# Substitutions in a minibinder against an Aliidiomarina histidine kinase

The starting design was a helical minibinder of 90 residues, modelled with its second and fourth helices laid against a helical surface of the target. That target was a histidine kinase from Aliidiomarina, possibly a single domain of it.

Target sequence: MTFINKFESLDKELLSQYHELLGEEGLTQSLDTFARLMPEYIAELERFAQAQQDDDFRRQAHKVKGGCRSLGFARLGALMQYLEKDHWQWSEVPALIADARQWLAEDQETARQWLKAKS

Starting design: MGEEKIKSLIKELKEQKDDNFDEKFIEVMNELFKLKKQKDLEKVKYYVEKLIKAVKEAMKSDKVKSNFKLYLFQLEYILKVVDKKIERQN

Predicted starting complex, target first:
Amino acid sequence: MTFINKFESLDKELLSQYHELLGEEGLTQSLDTFARLMPEYIAELERFAQAQQDDDFRRQAHKVKGGCRSLGFARLGALMQYLEKDHWQWSEVPALIADARQWLAEDQETARQWLKAKS
Amino acid sequence: MGEEKIKSLIKELKEQKDDNFDEKFIEVMNELFKLKKQKDLEKVKYYVEKLIKAVKEAMKSDKVKSNFKLYLFQLEYILKVVDKKIERQN
Repeated sequence: MTFINKFESLDKELLSQYHELLGEEGLTQSLDTFARLMPEYIAELERFAQAQQDDDFRRQAHKVKGGCRSLGFARLGALMQYLEKDHWQWSEVPALIADARQWLAEDQETARQWLKAKS
Repeated sequence: MGEEKIKSLIKELKEQKDDNFDEKFIEVMNELFKLKKQKDLEKVKYYVEKLIKAVKEAMKSDKVKSNFKLYLFQLEYILKVVDKKIERQN
């Protein structure tokens, strides 16, 4: 199954709730923390894929999904759910990890621009 | 009552022995957003403090692996903001 761009990139309702609770500075620092952690988590996901360690790979996808959903990274979370729960071939996974890295970069920028527009 | 749900979720986070810590954390945050909309800052503070303790205990156990650093950062920042707002009301 080809994962396509049907999902909204961000859950802006959730981000708005965090903005109301944390303020602009607090949400910015939460986004900074997320940006520091997610590349390493995706690198670990890639390591398990290279070793074809299915259980470890799916557990890591579950962890990345949780972090993404907790801060409103909706399409990245959906991609991680697909990797965690669905039927795919190992040959598909390198392209999906590349998508994850691309979406991480794009969606972080979108979130920061959205946050600046609220100030 | 929303407080009973928050209490139950915090208990579940403390007792968490499986892989759904992140999902329960998200549920608790949704309930805290509801309390914030009701403008009961003292209740928000109280439950944020309880949550911080629950996450710190889960970090110690090595049995649960989750996004603890992200969650603690968010919760501690919320506490700082809420404390400041309560000070301004007093």

From helix 2, binder M29, F33 and K36 covered a patch around target Y18 and L21, while D22 and I26 lay against target G66, R69 and S70. Helix 4 ran from target T33 to L22, presenting L70, F73, Q74, Y77 and I78. Binder loop residues D19 and N67 added hydrogen bonds to target H62 and K63, respectively.

All structures and binding effects described here were computed, and none was measured. Each mutant carried one substitution and was compared with the current lead, initially the starting design.

## K85R

Binder K85, on helix 4, only grazed target E20. Arginine there left predicted affinity about the same. It brushed target E20 and L21 without forming a salt bridge, so the two basic side chains seemed interchangeable at this edge.

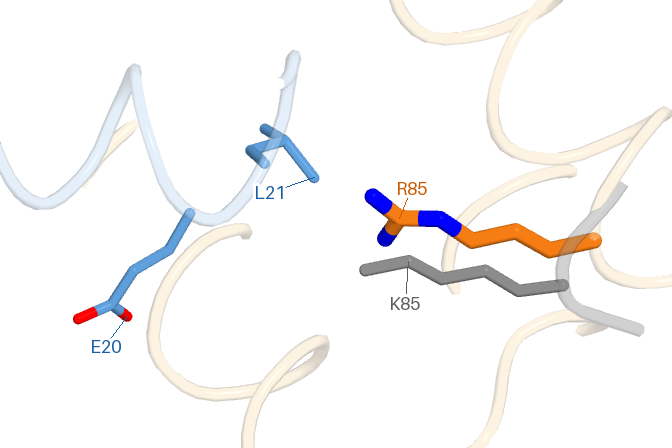
K85R beside target E20 and L21, with the old side chain gray, the new one orange and target residues blue. Each close-up shows one of several predicted models, with close polar atoms joined by dashes; the discussion ignores those that don't recur across predictions.

## F73W

On helix 4, binder F73 rested against target Q29 and S30. The tryptophan mutant was predicted to bind more weakly. The indole kept those contacts and reached target T33, but binder Q74 lost target Y18. A larger ring may have been hard to accommodate against this polar stretch.

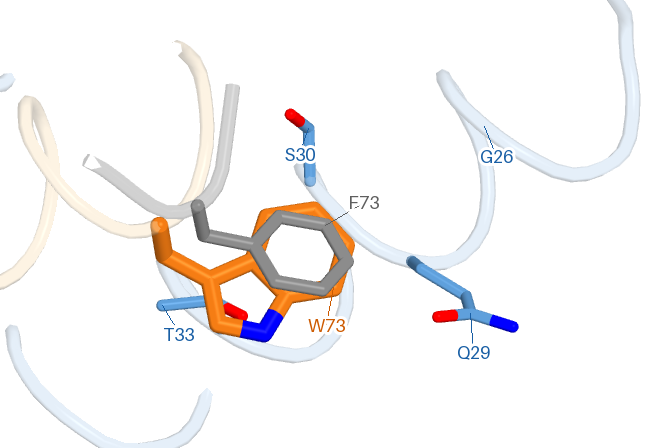
F73W with target G26, Q29, S30 and T33.

## V44T

Binder V44, in helix 3, had no persistent contact with the target. With threonine in its place, predicted affinity was lower. T44 made no lasting contact either, although binder Y77 lost target E25. The contacts hardly explained the result; the new hydroxyl may have disturbed the binder's own packing.

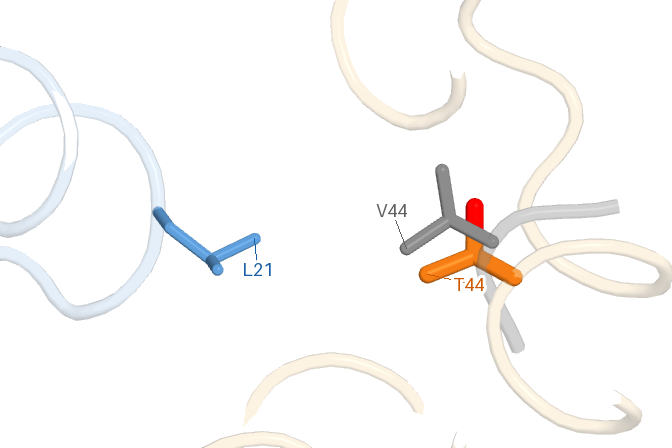
V44T shown with target L21.

## D22E

Binder D22 lay against target G66 from helix 2. Lengthening it to glutamate made predicted affinity much lower. E22 kept G66 and gained a hydrogen bond to target H62, but binder N67 lost its bond to the backbone of target K63. Glycine lets a partner come very close, and the extra methylene may have upset that close fit.

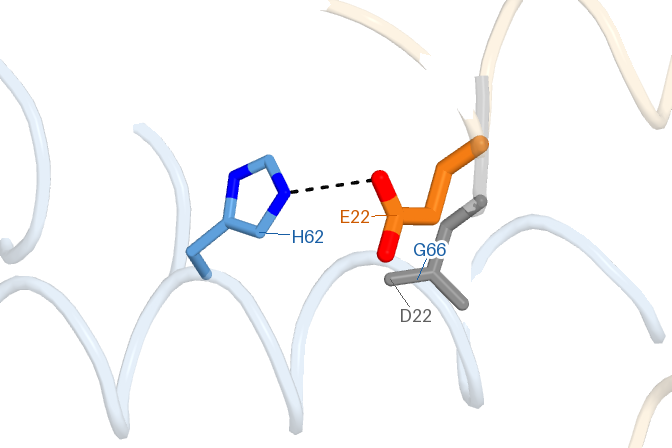
D22E next to target H62 and G66.

## Y71V

Binder Y71, on helix 4, made only glancing contact with target G66 and S70. Replacing it with valine lowered predicted affinity. V71 had no steady hold on the target, binder I26 lost target S70, and the hydrogen bonds to target H62 and K63 disappeared. New salt bridges from binder D22 and E23 to target R69 did not compensate. The ring had probably been supporting its neighbours.

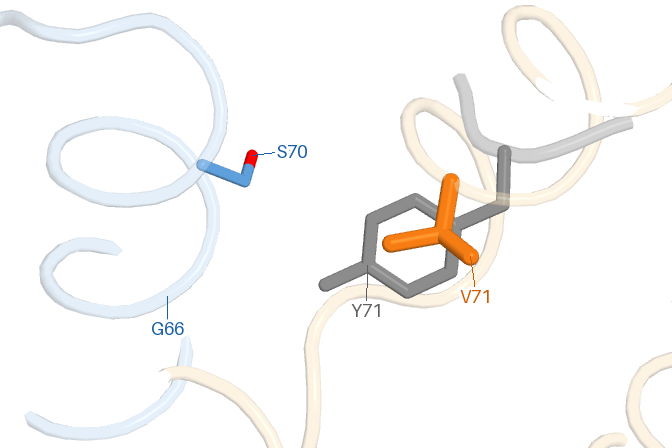
Y71V with target G66 and S70.

## K69E

Binder K69, also on helix 4, did not touch the target consistently. Reversing its charge with glutamate gave higher predicted affinity, and this mutant became the current lead. E69 formed a salt bridge with target R36 and packed against L37, while binder K65 gained contact with target R59 and Q60. The likely reason was that an attractive charge had replaced a repulsive one near the arginine.

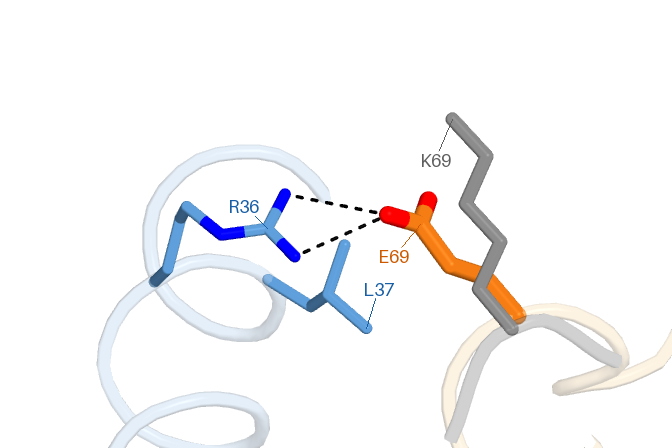
K69E alongside target R36 and L37.

## S66Y

In a binder loop, S66 just brushed target K63. Tyrosine was predicted to bind far more weakly than the current lead. Its ring settled on target H62, but binder K65 lost its hydrogen bond and packing with target Q60, and binder F33 lost target L14. The loop probably had to rearrange to house so large a group.

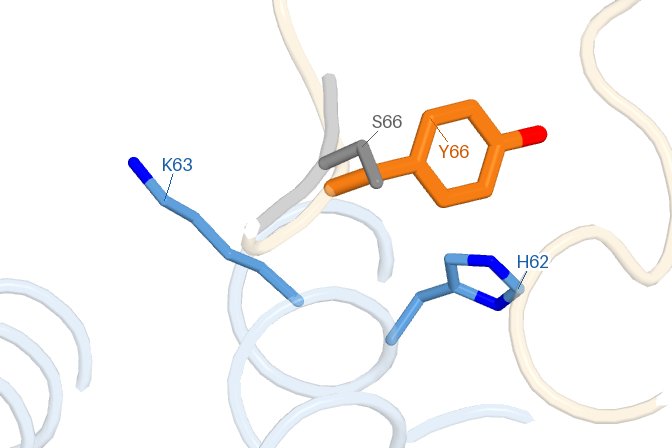
S66Y near target H62 and K63.

## I26L

Binder I26, on helix 2, leaned on target R69 and S70. Predicted affinity was essentially unchanged with leucine, so the lead kept isoleucine. L26 packed against target L14 instead, apparently trading one set of contacts for another of similar value.

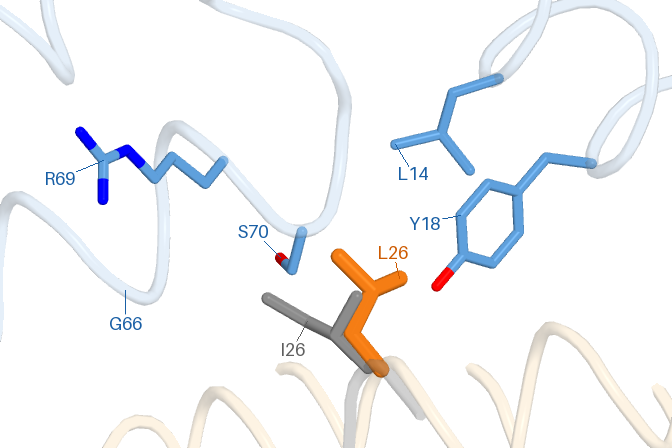
I26L among target L14, Y18, G66, R69 and S70.

## F73T

Binder F73, still against target Q29 and S30, was next changed to threonine. This mutant was predicted to bind more tightly and became the current lead, now carrying K69E and F73T. T73 itself packed only on target Q29, but binder L70 gained target S30 and binder E69 gained target T33. Meanwhile, binder F33 exchanged target L14 and Y18 for E20. Taken with the tryptophan result, this suggested that less bulk let helix 4 seat better.

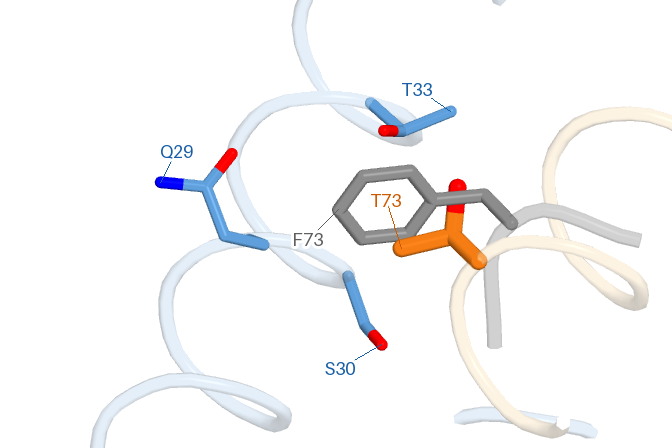
F73T with target Q29, S30 and T33.

## M29A

Binder M29 extended from helix 2 to target Y18. Trimming it to alanine left predicted affinity lower. A29 still touched Y18, and gains elsewhere included a hydrogen bond between binder T73 and target T33. A methyl group presumably filled this hydrophobic patch less well than methionine had.

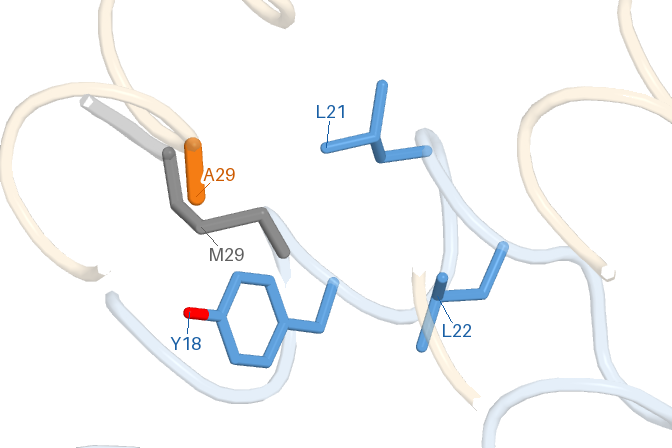
M29A facing target Y18, L21 and L22.

## Y71Q

In the current lead, binder Y71 skimmed target G66, G67 and S70. The glutamine mutant was predicted to bind more weakly. Q71 packed against target S70 and hydrogen-bonded to it. As with valine, however, binder I26 lost S70 and binder N67 lost its bond to target K63, while binder D22 and E23 paired with target R69. The recurring shift suggested that the ring mattered more than a direct polar contact.

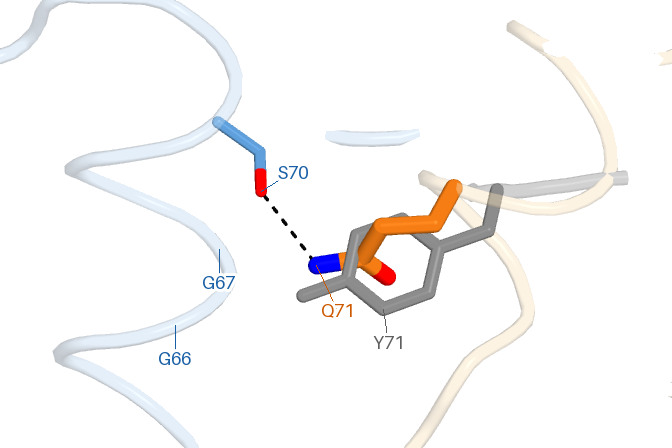
Y71Q beside target G66, G67 and S70.

## Y71F

Phenylalanine removed only the hydroxyl from binder Y71, which lay lightly against target G66, G67 and S70. Predicted affinity held steady, and tyrosine stayed in the lead. F71 grazed S70, and the neighbouring contacts lost with valine and glutamine survived. Together, these variants pointed to the aromatic ring as the useful part.

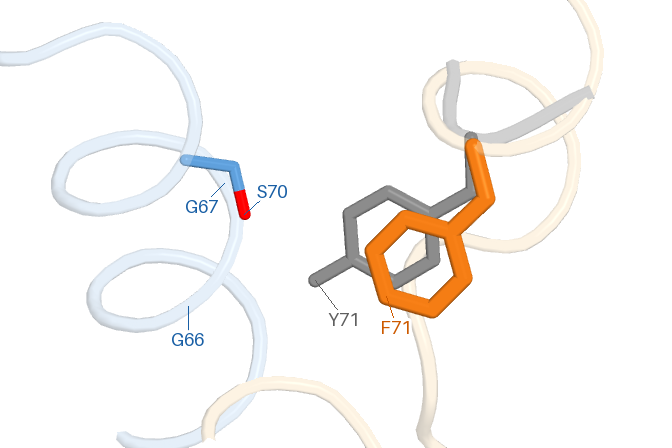
Y71F with target G66, G67 and S70.

## M29Y

Binder M29, the partner of target Y18, was replaced with tyrosine. Predicted affinity came out lower. Y29 still packed on Y18, but binder K36 lost target L21 and binder E69 lost target T33, despite new hydrogen bonds elsewhere. Since alanine had also fared worse, the site seemed to suit a flexible hydrophobic chain of intermediate size.

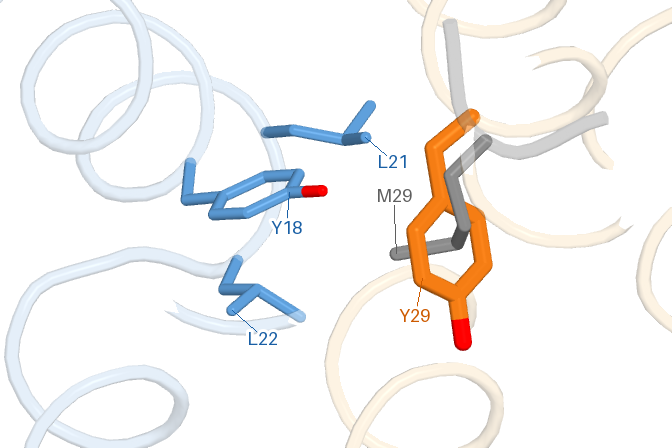
M29Y shown with target Y18, L21 and L22.

## Y77H

On helix 4, binder Y77 covered target E25, G26 and Q29 and hydrogen-bonded to E25. Histidine made no appreciable difference to predicted affinity and was not adopted. H77 retained the packing without the hydrogen bond, implying that a flat ring over the glycine was worth more than the bond.

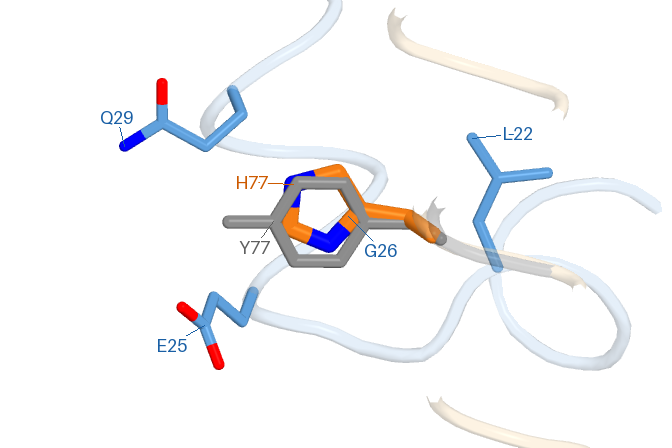
Y77H with target L22, E25, G26 and Q29.

## N30D

Binder N30, on helix 2, was in marginal contact with target Q17. The aspartate mutant was predicted to bind about as tightly as the current lead, which stayed in place. D30 brushed Q17 in the same way, and the added charge apparently found no partner.

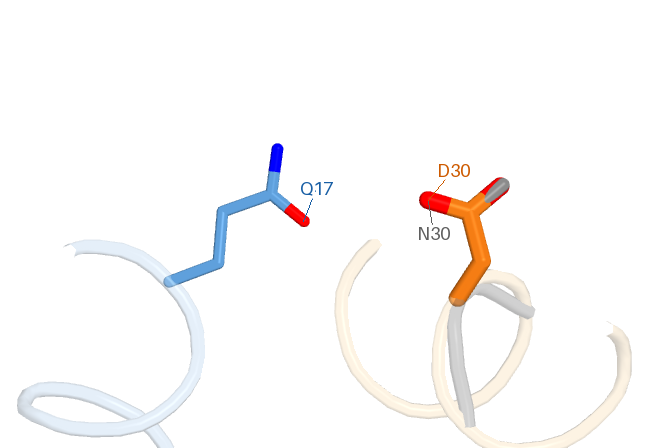
N30D next to target Q17.

## L70Y

Binder L70 nestled among target S30, T33 and L71. With tyrosine there, predicted affinity was far lower. Y70 packed against a different set of target residues, F34, L37 and G67, and neighbouring binder E69 lost both target T33 and its salt bridge with R36. The longer, rigid side chain probably displaced this end of helix 4.

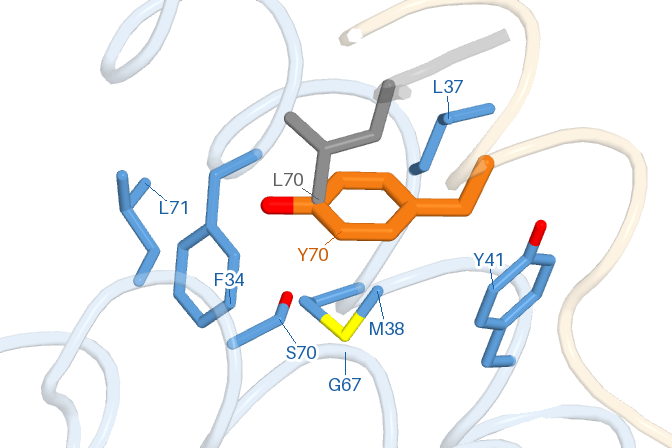
L70Y among target F34, L37, M38, Y41, G67, S70 and L71.

## Q74W

One helical turn along, binder Q74 touched target L22 in the current lead. The tryptophan mutant was predicted to bind much more weakly. W74 packed against target S30, S70 and L71 and hydrogen-bonded to the S30 backbone. However, binder L70 lost target L71, and binder E69 lost target T33. The indole seemed to compete for space that the leucine had used better.

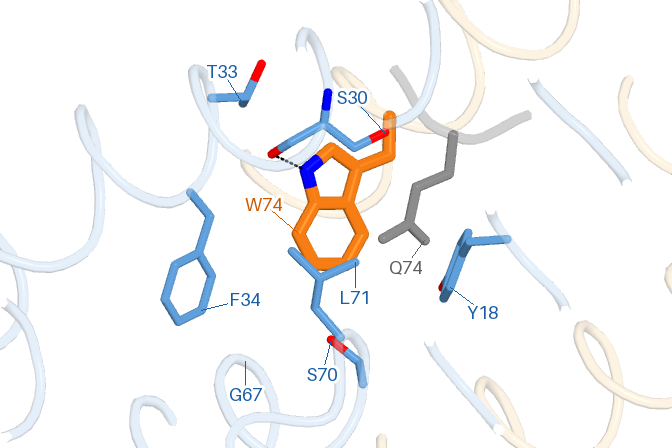
Q74W surrounded by target Y18, S30, T33, F34, G67, S70 and L71.

## I26W

Binder I26, resting on target R69 and S70, was enlarged to tryptophan. Predicted affinity fell. W26 kept R69 but gave up S70. Leucine had lost both at no evident cost, so the bulk of the indole was a likelier cause than the missing contact.

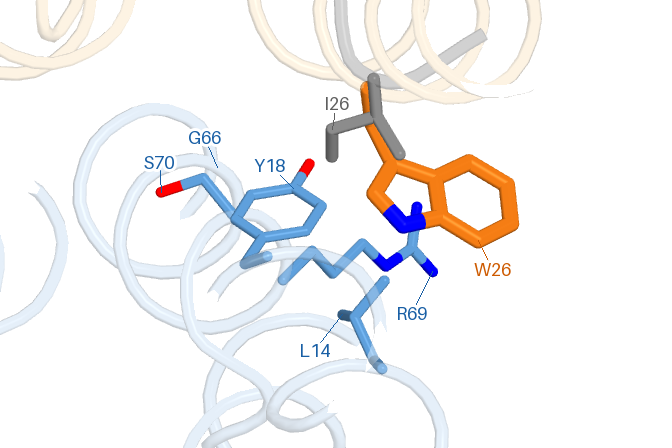
I26W with target L14, Y18, G66, R69 and S70.

## I26Q

Glutamine put a polar side chain in place of binder I26 and its contacts with target R69 and S70. Predicted affinity was about level with the current lead, and the substitution was not kept. Q26 merely brushed target L14 and R69. This position therefore seemed to contribute little through packing, provided its occupant was not too large.

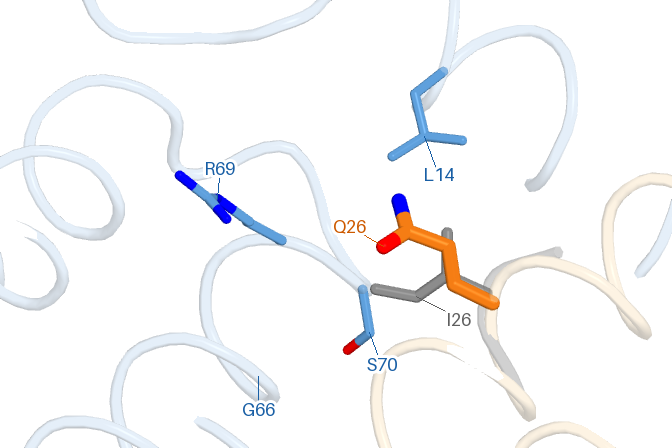
I26Q near target L14, G66, R69 and S70.

## The final design

The best design overall carried K69E and F73T, one turn apart on helix 4. Its predicted affinity was much higher than that of the starting design, and its interface was modelled with confidence.

Final design: MGEEKIKSLIKELKEQKDDNFDEKFIEVMNELFKLKKQKDLEKVKYYVEKLIKAVKEAMKSDKVKSNFELYLTQLEYILKVVDKKIERQN

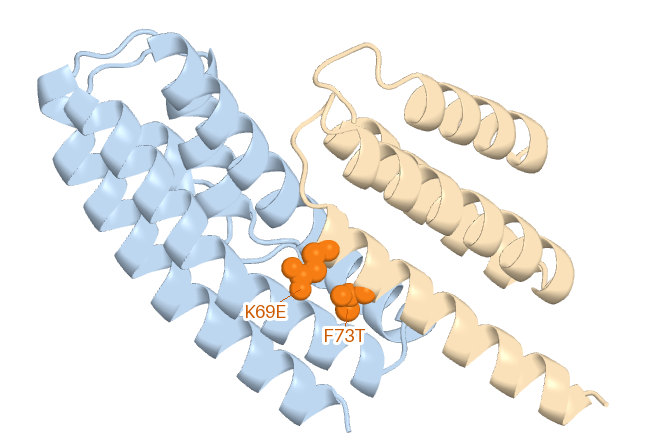
The whole final complex, with the target pale blue, the binder pale orange and the side chains that differ from the start as orange spheres.

## What this target wants from a binder

The predictions favored a closely seated helix 4, with an acidic residue at binder position 69 facing target R36, leucine at 70 against target S30, T33 and L71, and a small threonine at 73 beside target Q29. Glutamine was preferred to tryptophan at binder 74. Binder 71 needed an aromatic ring despite its slight direct contact, and either tyrosine or histidine served at 77 over target G26. Binder I78 and V81 covered target L22, and binder K80 paired with target E25, although these positions were never varied.

On helix 2, the models favored a short aspartate at binder 22 against target G66 and methionine at 29 against target Y18, with the untested binder F33 and K36 covering target L21. Binder positions 26, 30 and 85 tolerated modest changes without predicted gain.

The predictions chiefly argued against added bulk: tryptophan at binder 26, 73 or 74, tyrosine at 29, 66 or 70, and even glutamate at 22. They also disfavored shrinking binder M29 or making binder V44 polar. New contacts alone were a poor guide, since several mutants gained them while their neighbours lost contacts and predicted affinity dropped.